The starting design is a 65-residue minibinder that rests its first helix and a loop against a copper-binding protein from Ferrovibrio. Every structure and outcome here is predicted, not measured.

Target: MKFSAFAFAAILLASAASFAQTGKTEGDIRKVDPETGKITLRHGPIEGELEMPAMSMVFQVKDASLLNRLKVGDKVAATISKEDGVFYIQSAEKK

Starting binder: SLDHVSDQTIIRIYFEIMSKYPEADIELEYQEPLSVIMLELIKIYEYYKELNGDDDDEIYKIVNQ

The two are predicted to dock like this:
């Protein structure tokens, strides 16, 4: 039982680290869709392990609280990840 | 080729459209396979090309690389 809990936690951490590319950006919220868990962000350049030019993209949301805290027109600093071909907002803070 | 589309190809096509037709105001939603996204971008390009009476095919140089 003791090794099972440790191995489970280690596997989860390794899996997330193995497949995620992350980057940071700033942008403004263009849409919030709580029913699908998606946010459209008009973002500047994404910089870091993930590099993308300034554009408007639809993101899945990792932290569901963002769907309630963020509104259309909010300006944010965000951490973006790409995982298995899907783009996520990992975190975002209002500026 | 549509059966081997890269992120770089998608980004280049996006910027080709946005530089020529900024009114398209494209909001990308990435999903696999990327060939579906590329085809959707080509449809947007053709719509704005027709609307503006343009005869440019620069985007197809990108698609065919």
């Amino acid at each position: 039982m003791k090794f099972s809990a440790f191995a489970f936690a280690a596997i989860l951490l390794a899996s997330a680290a193995s497949f995620a590319q992350t980057g940071k950006t700033e942008g403004d919220i263009r849409k919030v869709d709580p029913e699908t868990g998606k946010i459209t962000l008009r973002h500047g350049p994404i910089e870091g392990e993930l590099e993308m030019p300034a554009m408007s993209m639809v993101f899945q949301v990792k932290d569901a609280s963002l769907l309630n805290r963020l509104k259309v027109g909010d300006k944010v600093a965000a951490t973006i990840s790409k995982e298995d071909g899907v783009f996520y907002i990992q975190s975002a803070e209002k500026k | 080729s549509l059966d081997h589309v890269s992120d770089q190809t998608i980004i280049r096509i996006y910027f080709e459209i946005m530089s020529k037709y900024p009114e398209a105001d494209i909001e990308l939603e990435y999903q696999e396979p990327l060939s579906v996204i590329m085809l959707e971008l080509i449809k947007i390009y053709e719509y704005y090309k027709e609307l503006n009476g343009d005869d440019d095919d620069e985007i197809y140089k990108i698609v065919n690389q």

On the binder's helix, D7 forms a salt bridge with target K82, while I11, Y14 and F15 cover target M52, P53 and M55. In the binder's loop, D25, E27 and E29 pair with the target's basic R30, K31 and K38. Binder L28 makes backbone hydrogen bonds to target strand residues S56 and V58, and binder Y30 lies against target M57 and F87. Each variant is compared with the parent sequence, meaning the best design so far, and all edits are to the binder.

## Variant 1: F15D and L28M

F15D with L28M probably makes no difference to predicted binding. D15 gives up the contact with target P53, while M28 keeps the backbone bonds and reaches target M57 as well as M55. A loss and a gain may be cancelling, and the parent sequence stays.

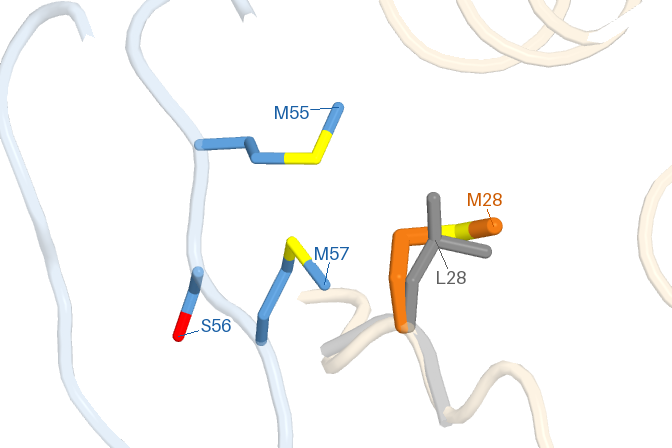
L28M with the old side chain gray, the new one orange, and target M55, S56 and M57 blue. In every panel, a dashed line is a polar contact in that particular model; a bond that most other predictions lack is treated as absent in the text.

## Variant 2: F15I and E27L

What F15I and E27L do, basically, is reduce predicted binding. Leucine cannot replace E27's salt bridges to target R30 and K31, but the variant has no reliable pose, and either edit could be responsible.

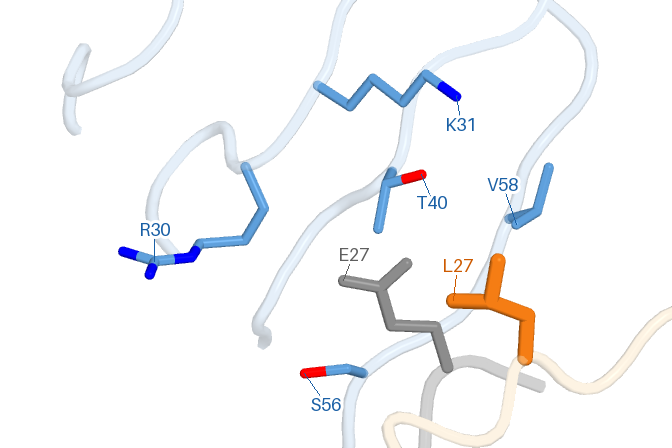
E27L beside target R30, K31, T40, S56 and V58.

## Variant 3: E27M and L28F

Our model estimates that E27M with L28F sharply diminishes binding. The binder's placement becomes uncertain. E27's charge is gone, and a bulky ring at 28 might disturb the backbone pairing with the target strand.

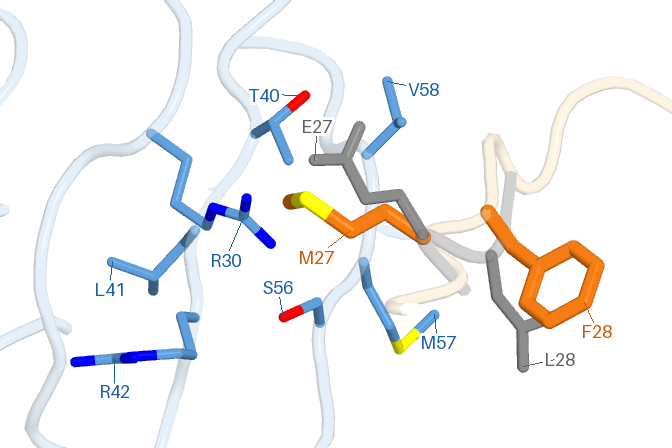
E27M and L28F laid onto the parent's pose, near target R30, T40, R42 and M57.

## Variant 4: F15Q

F15Q probably improves binding, going by the prediction, and this becomes the parent sequence. Glutamine touches target P53 as phenylalanine did, and binder E29 stops packing against target K38. These contacts don't explain the gain.

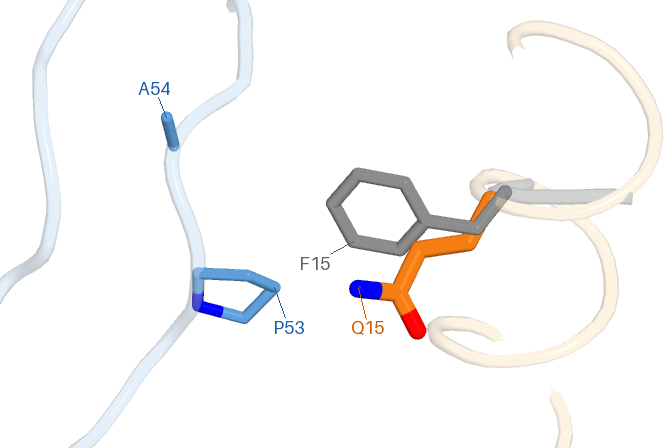
F15Q beside target P53 and A54.

## Variant 5: D7G and D25E

The basic effect of D7G with D25E is a large drop in predicted binding. No dependable pose emerges. Glycine cannot bridge to target K82 and tends to destabilize helices, which makes it a plausible cause, though the longer acid facing target R30 may contribute.

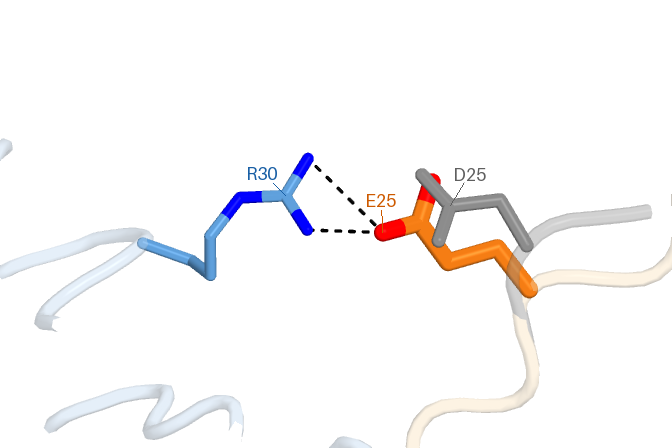
D25E beside target R30.

## Variant 6: E27Q and Y30V

Our model estimates that E27Q with Y30V weakens binding. Q27 stays against target T40 but loses the salt bridge to K31. V30 still touches target M57 and F87, while binder I11 shifts from target M52 to M55. Either the lost charge or the smaller side chain at 30 could account for it.

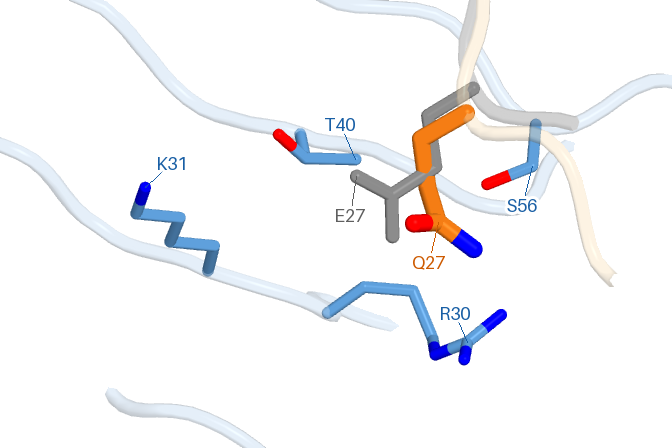
E27Q among target R30, K31, T40 and S56.

## Variant 7: E27V and L28I

E27V with L28I is expected to improve binding, and both edits carry forward. V27 trades the bridge to target K31 for packing that extends from T40 to S56 and M57. I28 keeps the backbone bonds and touches target M55, which L28 no longer does in the parent sequence. Both new residues are beta-branched, a shape that favors extended backbone and may suit pairing with a strand.

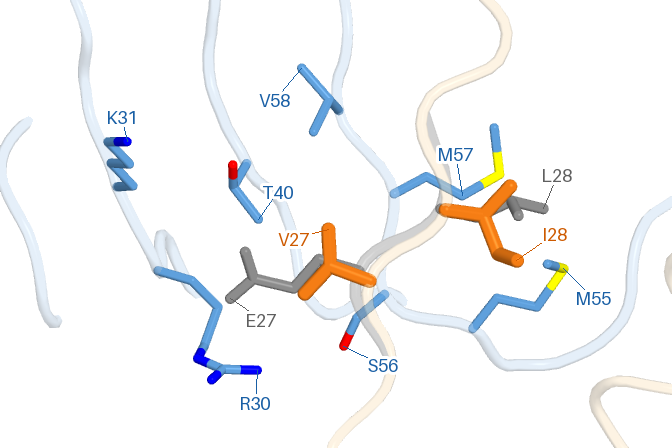
E27V and L28I with target T40 and M55 through V58.

## Variant 8: I28E

What I28E does is cut predicted binding drastically. The binder can't be placed with confidence. Isoleucine lay against target M55, and burying a charge there, beside the backbone hydrogen bonds, is likely to be costly.

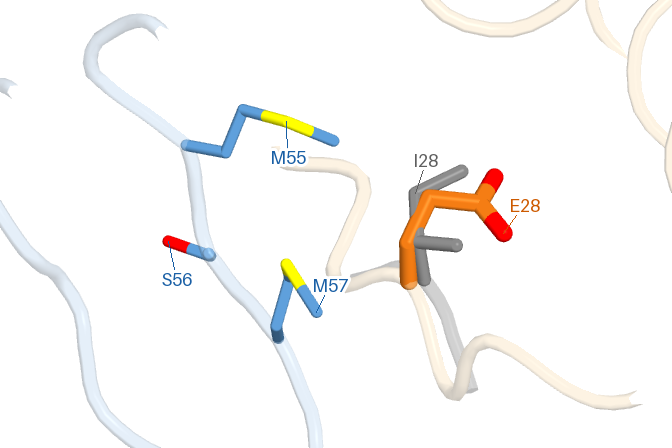
I28E laid onto the parent's pose, beside target M55, S56 and M57.

## Variant 9: D7L and Y30R

By our model's estimate, D7L with Y30R greatly diminishes binding. There is no trustworthy pose to inspect, but both edits are suspects: one removes the acid paired with target K82, and the other puts a charge where a ring met target M57 and F87.

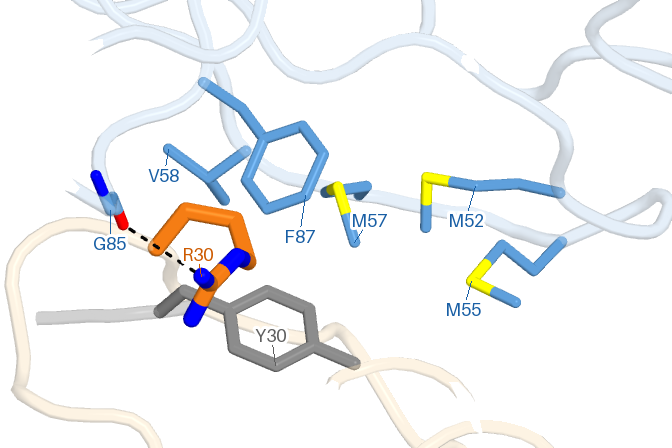
Y30R near target M52, M55, M57 and F87.

## Variant 10: D25P

D25P probably impairs binding, and the predicted loss is large. The salt bridge to target R30 goes, as does binder Y14's hydrogen bond to the target S56 backbone. A new contact between binder Q31 and target Q60 apparently doesn't compensate in this sequence.

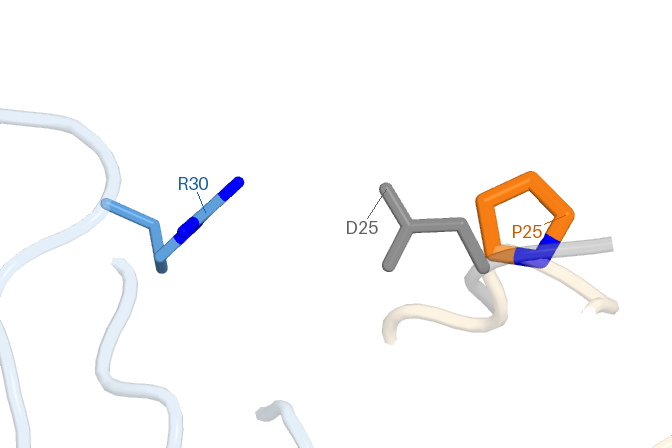
D25P beside target R30.

## Variant 11: E29I

What E29I does, basically, is reduce modelled binding severely. Isoleucine still touches target V58 but cannot bridge to K38. Binder Y14 also loses its bond to target S56, while binder Y30 picks up target M52. A purely hydrophobic side chain may be a poor neighbor for that lysine.

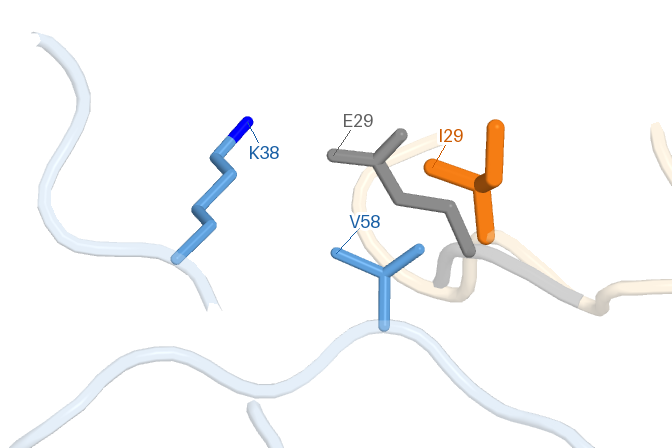
E29I beside target K38 and V58.

## Variant 12: D7E and V27L

Our model estimates much weaker binding for D7E with V27L. The pose is unreliable. E7 preserves the charge, so suspicion leans toward leucine, which lacks valine's beta branch and may fit less well against target T40, S56 and M57.

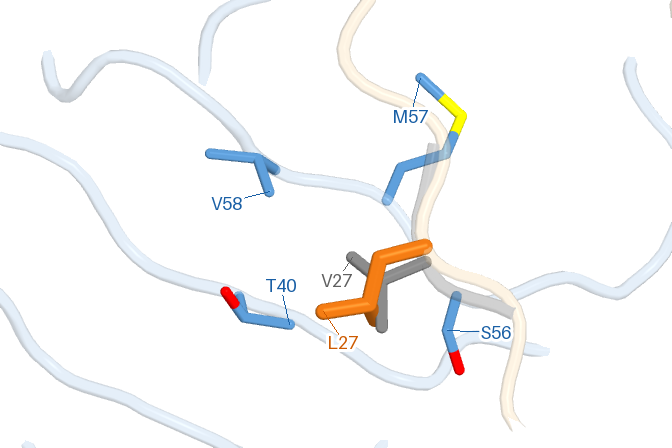
V27L among target T40, S56, M57 and V58.

## Variant 13: D25R

D25R is predicted to impair binding badly. An acid paired with target R30 becomes a positive charge close to both R30 and R42, so repulsion is a likely cause. Binder Y14's bond to target S56 is lost too.

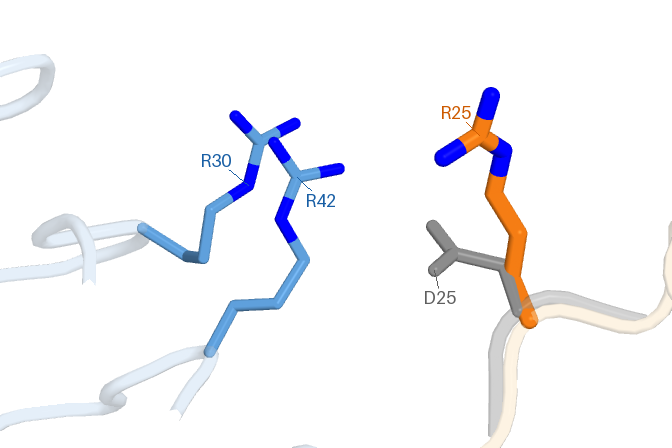
D25R near target R30 and R42.

## Variant 14: D7E and E29N

What D7E and E29N do together is boost predicted binding, so both enter the parent sequence. E7 keeps the bridge to target K82, and N29 holds target V58 without bridging to K38. As with E29I, binder Y30 gains target M52 and binder Y14 loses its hydrogen bond, so those shifts can't explain the opposite outcomes. Asparagine's polarity or glutamate's longer reach might.

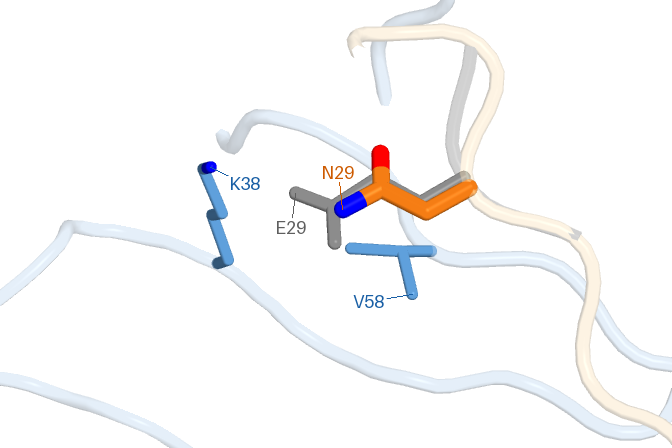
E29N beside target K38 and V58.

## Variant 15: Y30F

Our model estimates that Y30F boosts binding, and the edit is kept. The ring stays on target M57 and F87 and swaps M52 for M55. Binder I11 takes up target M52, and binder Y14 regains its bond to target S56. Dropping the hydroxyl plausibly lets the ring settle better into this methionine-rich patch.

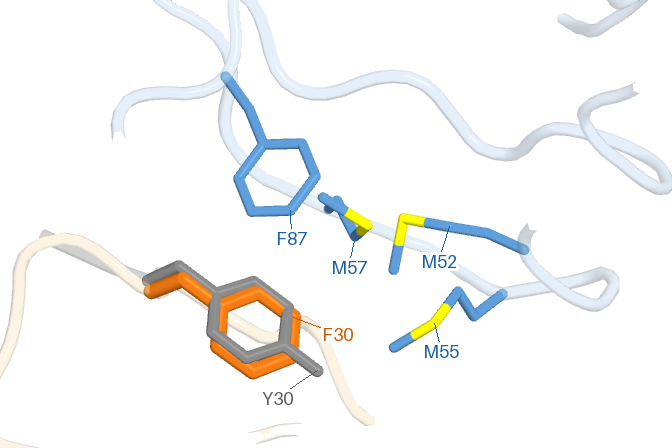
Y30F among target M52, M55, M57 and F87.

## Variant 16: D25P

On this parent sequence, D25P probably makes no difference to computed binding, and it isn't adopted. The bridge to target R30 disappears as in variant 10, but binder Y14 now keeps its hydrogen bond. The intervening edits may have left the interface less dependent on that bridge.

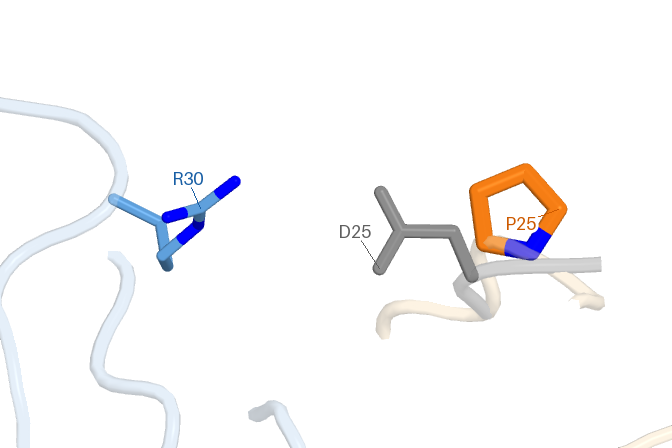
D25P next to target R30.

## Variant 17: F30M

F30M basically leaves predicted binding as it was, so F30 stays. Methionine touches target F87 but gives up M55 and M57. Remaining large and hydrophobic may be enough, though the contacts don't show why the loss costs so little.

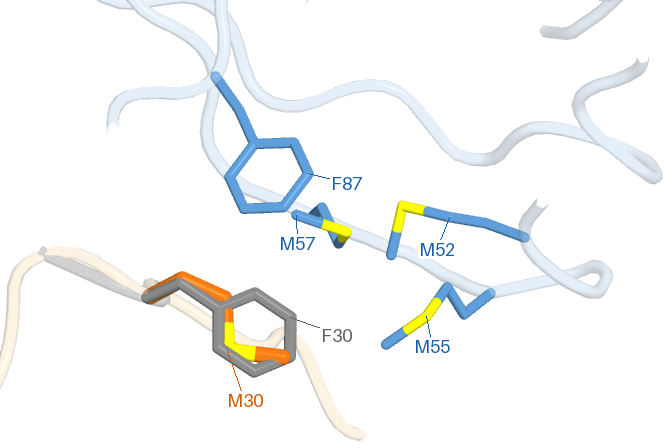
F30M among target M52, M55, M57 and F87.

## Variant 18: D25E

Our model estimates that D25E leaves binding about the same, and D25 is retained. Despite its charge, E25 finds no lasting partner on the target, and binder Y14's bond to target S56 goes. This again suggests that the bridge to target R30 is dispensable here.

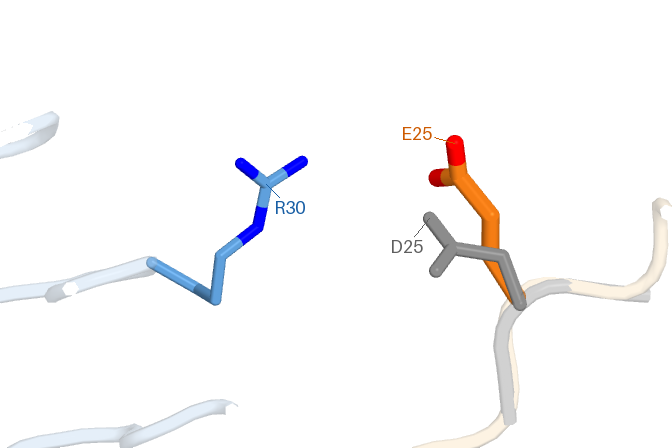
D25E next to target R30.

## The best design and what the target wants

The best design is variant 15, which carries D7E, F15Q, E27V, L28I, E29N and Y30F. Its interface is confidently modelled, and it is predicted to bind far better than the start.

Final binder: SLDHVSEQTIIRIYQEIMSKYPEADIVINFQEPLSVIMLELIKIYEYYKELNGDDDDEIYKIVNQ

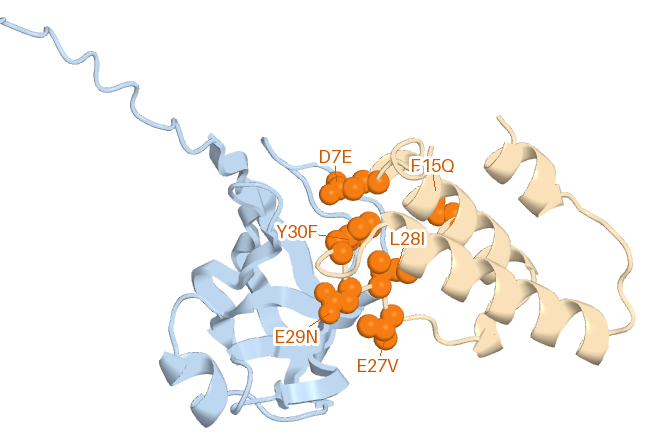
The whole final complex, with the target pale blue, the binder pale orange and side chains that differ from the start as orange spheres.

The predictions favor a binder loop that pairs its backbone with target S56 and V58 and sets hydrophobic side chains around target M55, M57 and F87. That means valine at binder position 27 with isoleucine at 28, a pair whose gain can't be split, and phenylalanine or methionine at 30. On the helix, they favor keeping I11, Y14 and Q15 over target M52, P53 and M55, with an acid at 7 facing target K82. Binder position 29 seems to want a polar residue, and aspartate is the safest choice at 25, although proline and glutamate are tolerated in the best design.

They argue against a charge at 28, arginine at 25 and isoleucine at 29. Leucine or methionine at 27, phenylalanine at 28, valine or arginine at 30 and loss of the acid at 7 also look risky, though each was tried only alongside another edit.